Minibinder mutations against cold shock-like protein CspE

The binder covered a strand face of cold shock-like protein CspE, where exposed aromatic side chains lay within a rim of charged and polar residues. The starting design laid two helices of its 76-residue chain across this surface. All structures and effects on binding came from computation, and nothing was measured.

Target sequence: MVYGIVKWFNKDQGWGFITTKDGRDIFVHYSGIVDDEDGFKHIRKGDRVKFKIVKGNKGLQANNVIVVERKDFEK

Starting binder: SLQRLQELLQLMSMMSDMAEKSIANFQARIAALEAALGSPENRRRLKEAKRKQRKFEAEFFEAYAEVSNKAEREAQ

Predicted starting complex, target first:
């Protein structure tokens, strides 16, 4: 598992990317996100996440994405 | 490094492919709502759908430019 910050994620389209602590930029699709306690697969810009980097058909992507710290701002 | 550049180029390709699909999804939703106009609810949904496409496009352009700029720096 590696840690990163969600750099951009569009919740309507279900994809974006995460920047790891060592500066790698990794694609994320909502299908790689673990459901939260309410069953939702949402991550937002600024969230701290942990995940596995896996090799997909077109390149590396994030899988088993879990939010470890939400950016604490209204919503 | 060459590995970092290759990863960035792969990410840019994946983002470009997904953006094409996303824009097609927005356009299909908007066309369906335009065909169904006749209720206040559908007019509200149409305005919301167009807003979401504009927001996506603005955010995507900025995100893609950021990745592209990183790739350029890595290639130097």
């Amino acid at each position: 598992m590696v840690y990163g910050i969600v750099k951009w994620f569009n919740k309507d389209q279900g994809w974006g990317f995460i920047t790891t602590k060592d500066g790698r930029d990794i694609f994320v699709h909502y299908s790689g996100i673990v459901d939260d306690e309410d069953g939702f697969k949402h991550i937002r810009k600024g969230d701290r996440v942990k995940f596995k980097i896996v090799k997909g058909n077109k390149g590396l992507q994030a899988n088993n994405v879990i939010v470890v710290e939400r950016k604490d701002f209204e919503k | 490094s060459l590995q970092r550049l290759q990863e960035l180029l792969q990410l840019m390709s994946m983002m470009s492919d997904m953006a094409e699909k996303s824009i097609a999804n927005f356009q299909a939703r908007i066309a369906a709502l335009e065909a169904a106009l006749g209720s206040p609810e559908n007019r509200r949904r149409l305005k919301e759908a167009k807003r979401k496409q504009r927001k996506f496009e603005a955010e995507f352009f900025e995100a893609y430019a950021e990745v592209s700029n990183k790739a350029e720096r890595e290639a130097q």

Each round mutated the incumbent, the best design so far, and was compared with it. Mutations always refer to the binder.

Round 1. A28S/A63E/N69S was predicted to be a wash. In helix 2, A63 had touched only target W8, whereas E63 also reached F17 and formed a salt bridge with K7. Binder L8 and K52 lost packing contacts, possibly offsetting this. Positions 28 and 69 stayed off the target, and the starting design remained the incumbent.

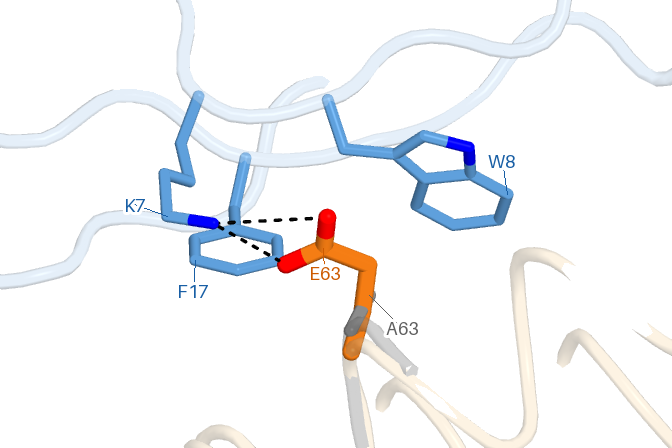
A63E beside target K7, W8 and F17, with the old side chain gray, the new one orange and target residues blue. Only one of the repeated predictions is pictured each time, with dashes for its possible hydrogen bonds; the description keeps to bonds found in a majority of the models.

Round 2. E7V/F56H left predicted affinity about as it was, and was not kept. E7 in helix 1 had paired with target R24 and touched L60, while F56 in helix 2 had nestled among W8, N10, Q13 and W15. Neither replacement held a steady contact. The binder adopted a different pose, so the tie said little about their value in the original one.

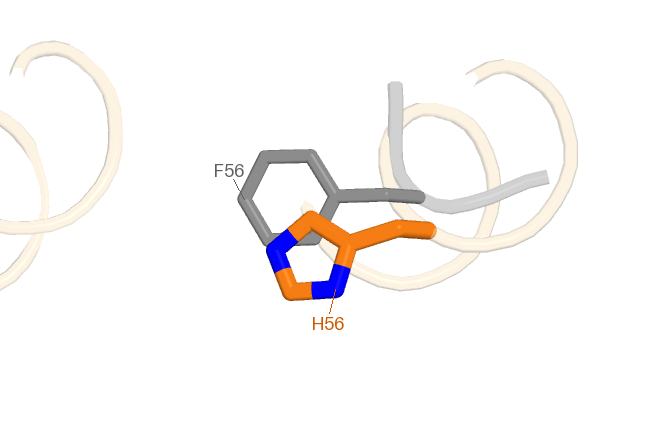
F56H, with the old binder laid onto the new pose and no target residue near enough to draw.

Round 3. The binder with F61K/A63K was a stronger predicted hit and became the incumbent. Position 61 touched nothing on the target in either form. K63 lay against target W8 and F17, as a long side chain could, despite the nearby positive charges of K7 and K45. E63 had reached both rings without a net gain, so that contact alone did not explain the result.

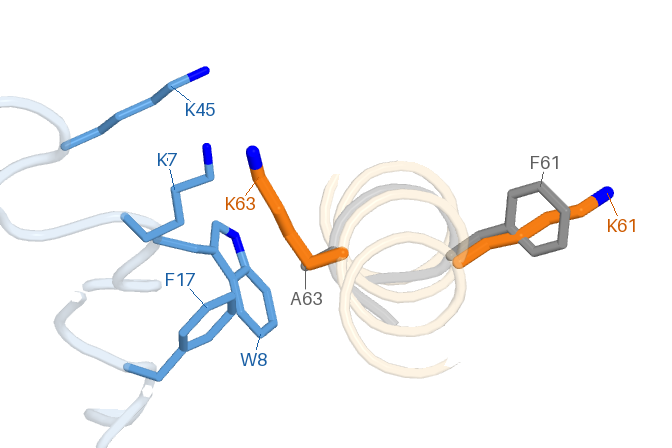
A63K and F61K, shown with target K7, W8, F17 and K45.

Round 4. With F56L/K63Q, the target was expected to find the binder a much looser partner. Q63 still touched target W8 and F17, but L56 lost Q13, and binder F60 came away from W8 and W15. The smaller leucine may have supported this aromatic cluster poorly, though it was not tested alone.

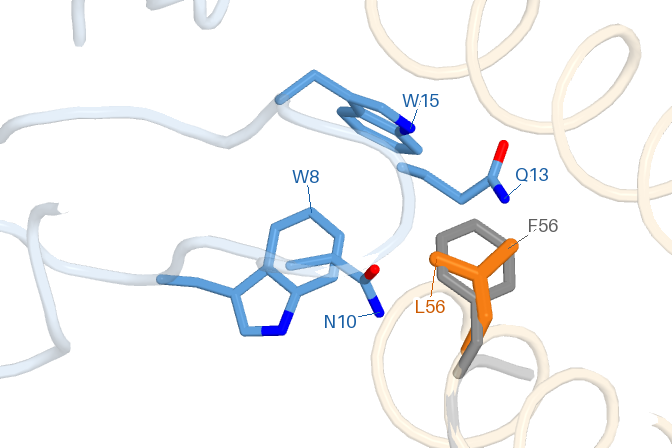
F56L among target W8, N10, Q13 and W15.

Round 5. E7Q/S22H was a large predicted impairment, and the binder could not be placed reliably. S22 in helix 1 had hydrogen-bonded to target Q13 and W15, in a space perhaps too tight for histidine. E7Q also removed the charge that had paired with target R24.

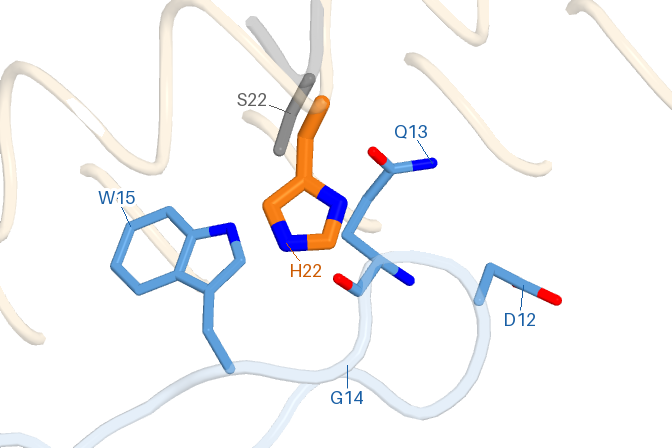
S22H laid onto the earlier pose, near target D12, Q13, G14 and W15.

Round 6. L8P/K52L sharply weakened predicted affinity and left the pose uncertain. L8 had rested against target D25, and K52 had formed a salt bridge with D12. Proline lacks the backbone NH for a helical hydrogen bond and may have distorted helix 1, while leucine could not replace the charge pair.

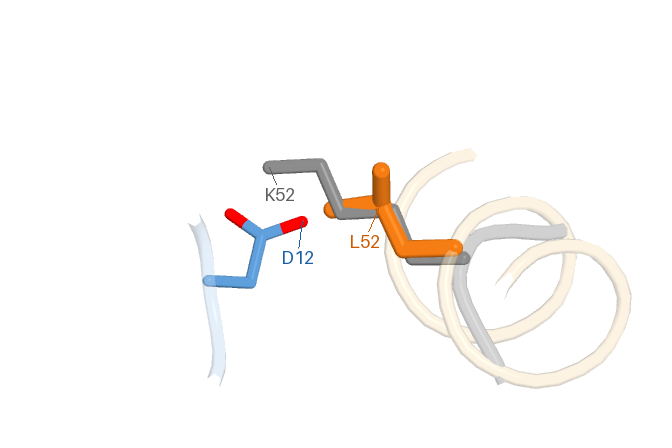
K52L laid onto the earlier pose, beside target D12.

Round 7. The binder with M15E/A19Q/K70R was a far weaker predicted hit, with no dependable pose. M15 had covered target W15 and F17, A19 had touched W15, and K70 had paired with D25. Arginine preserved the charge, so pressing glutamate and glutamine against the aromatic face seemed the likelier cause.

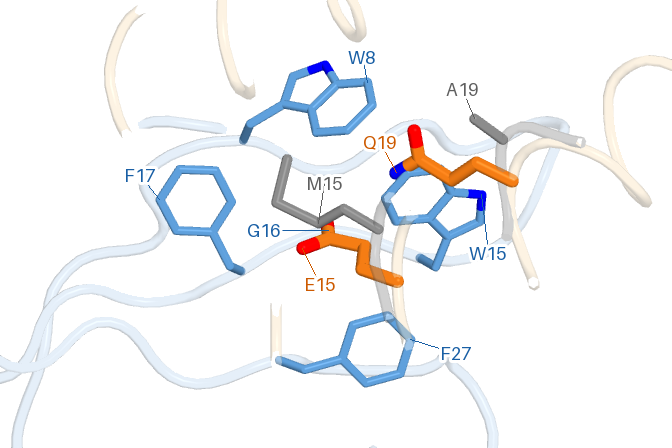
M15E and A19Q laid onto the earlier pose, over target W8, W15, F17 and F27.

Round 8. I23S/N25G was expected to make a much looser partner. S23 gained a hydrogen bond to target N10 where isoleucine had made no steady contact, but G25 lost the one to Q13. Binder R4 also lost its bond to the backbone of target D22. Glycine and serine may both have destabilized helix 1.

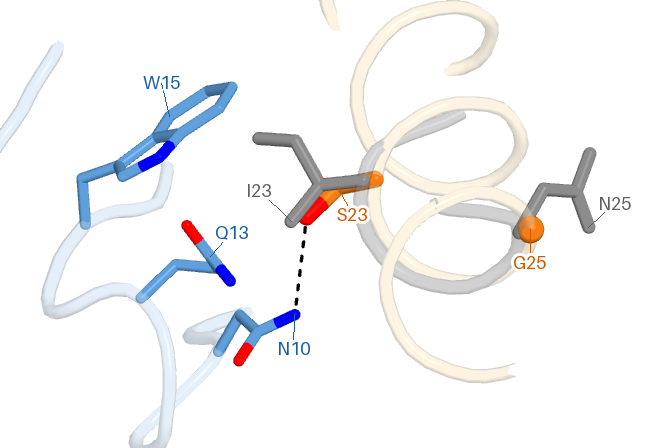
I23S and N25G near target N10, Q13 and W15, with the old binder laid onto the new pose.

Round 9. E7S/F26L/K70S was modelled as a severe impairment. L26 still touched target Q13, but the serines gave up salt bridges to R24 and D25. Binder N25 also lost target Q13, and F60 lost W8. A new bridge from binder R29 to target D12 apparently could not compensate.

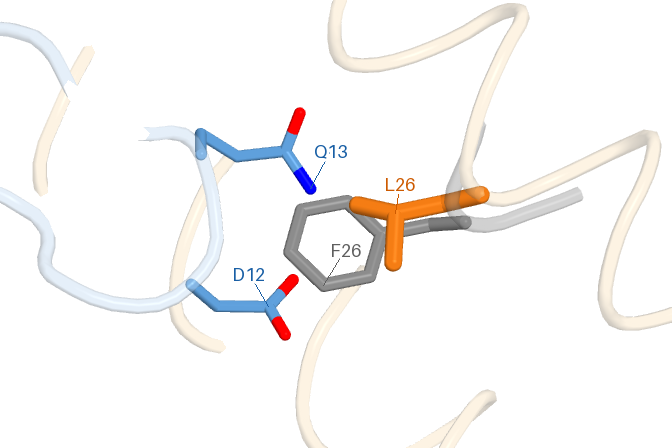
F26L beside target D12 and Q13.

Round 10. Q53L/E72R improved predicted affinity and was carried forward. Neither helix 2 position had a steady target contact before or after, so the contacts did not explain the gain. Helix stability or overall charge may have contributed.

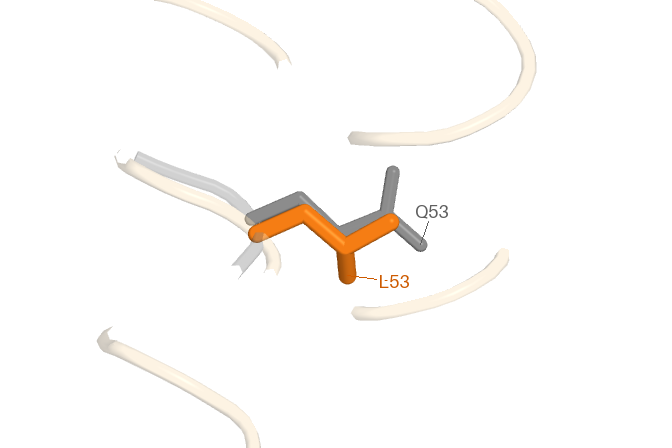
Q53L, with no target residue near enough to draw.

Round 11. The binder with F26Y/A49V/K52L was a stronger predicted hit and took over as incumbent. Y26 kept the contact with target Q13, and its added hydroxyl allowed a hydrogen bond to D12. L52 only grazed D12, but binder R29 supplied a replacement salt bridge. V49 stayed off the target. The tolerance of K52L here pointed to L8P as the main problem in round 6.

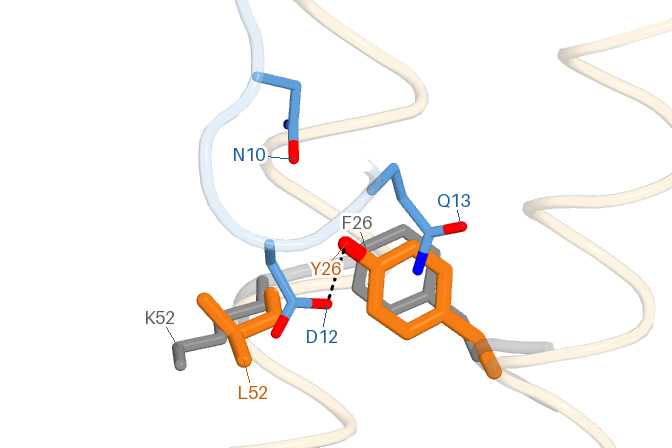
F26Y and K52L near target N10, D12 and Q13.

Round 12. Q10E/D17S/E59H was expected to loosen the partnership greatly. Position 10 in helix 1 still touched target G59. However, S17 lost the salt bridge to K58, and H59 in helix 2 merely brushed W8, to which glutamate had hydrogen-bonded. Either loss could have mattered.

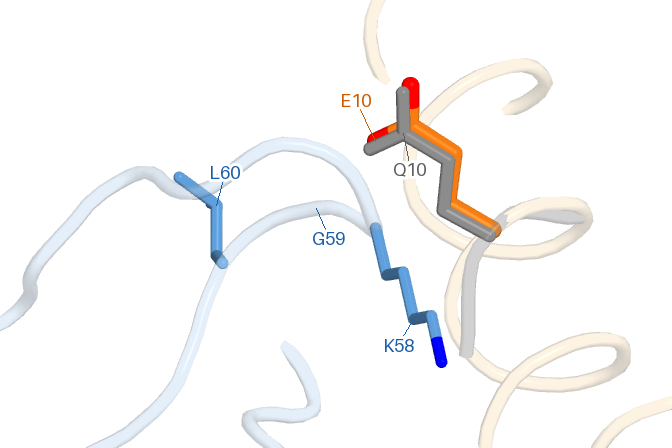
Q10E beside target K58, G59 and L60.

Round 13. Q10E/M14Q/Y26F was a predicted wash and was not kept. Q14 retained methionine's contacts with target F27 and K58, lost G59, and hydrogen-bonded to the L60 backbone. E10 only skimmed that region. F26 still touched target D12 and Q13 but lacked the hydrogen bond, which was thus either dispensable or compensated. Q10E looked unlikely to have driven the loss in round 12.

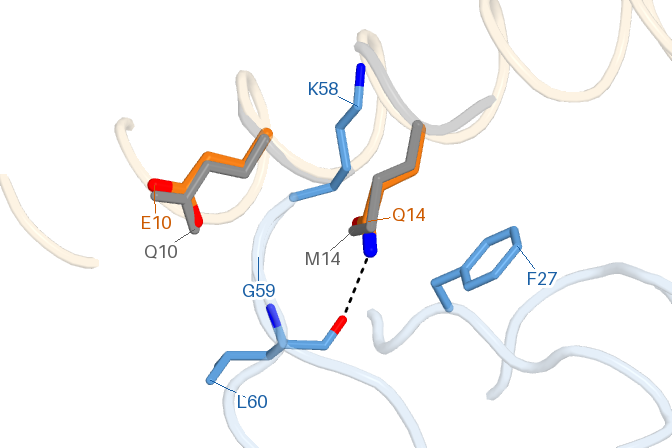
M14Q and Q10E near target F27, K58, G59 and L60.

Round 14. E7D/D17N greatly weakened predicted affinity. The shorter D7 no longer reached target R24 or L60, and neutral N17 lost K58. The pose shifted, and binder R4 let go of target D22. These salt bridges probably helped hold helix 1 in register.

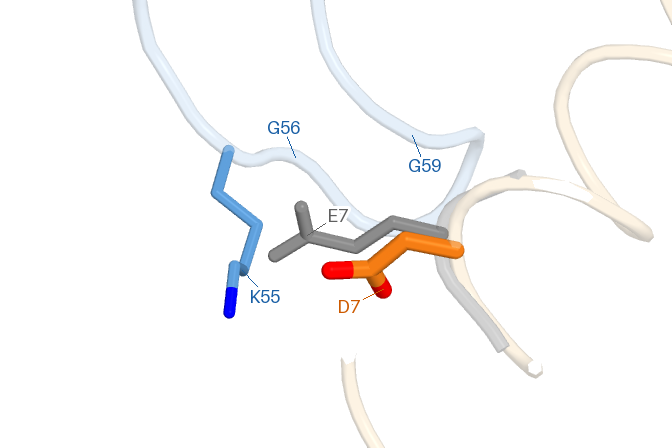
E7D near target K55, G56 and G59, with the old binder laid onto the new pose.

Round 15. The binder with E7R/S22P/K63H was a much weaker predicted hit. R7 brought a like charge toward target R24 and hardly touched it, and binder R4 again lost D22. P22, within helix 1, gave up the hydrogen bonds to target Q13 and W15. H63 gained bonds to W8 and D25, apparently too little to offset the damage.

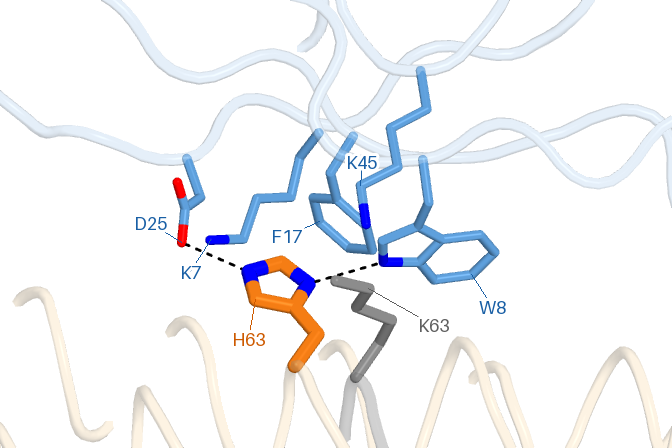
K63H among target K7, W8, F17, D25 and K45.

Round 16. Y26R/K63S was expected to make a far looser partner, and no reliable pose emerged. Y26 had lain against target D12 and Q13, and K63 across W8 and F17. Losing the ring, shortening position 63, or both could have been responsible.

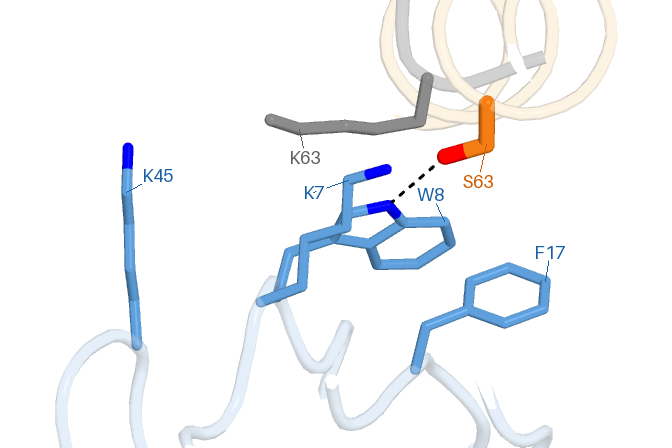
K63S shown with target K7, W8, F17 and K45.

The best design was the round 11 incumbent, carrying F26Y/A49V/K52L/Q53L/F61K/A63K/E72R. It was predicted to bind far better than the start, with a confidently modelled interface.

Final binder: SLQRLQELLQLMSMMSDMAEKSIANYQARIAALEAALGSPENRRRLKEVKRLLRKFEAEFKEKYAEVSNKARREAQ

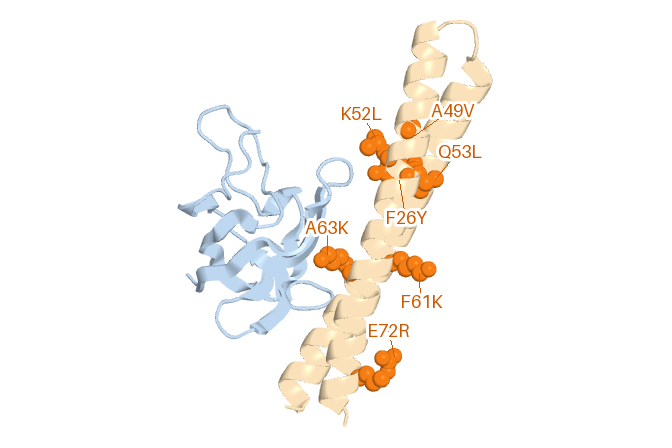
The final complex, with the target pale blue, the binder pale orange and side chains differing from the start as orange spheres.

The predictions favored nonpolar cover for target W8, W15, F17 and F27, supplied by binder L11, M14, M15, M18, F56, F60 and V67, with the long K63 alongside. Position 14, at the edge, also accepted glutamine. Near target D12 and Q13, they favored a small hydrogen-bonding residue at 22, asparagine at 25 and an aromatic ring at 26.

Around the rim, they favored complementary charges, pairing binder R4 with target D22, E7 with R24, D17 with K58, R29 with D12, E66 with K7 and K70 with D25, plus a hydrogen bond from E59 to W8. Since mutations came in groups, these preferences remained inferences. The predictions argued against proline or glycine in helix 1, a charge at 15, bulk at 22, and removing several rim contacts at once.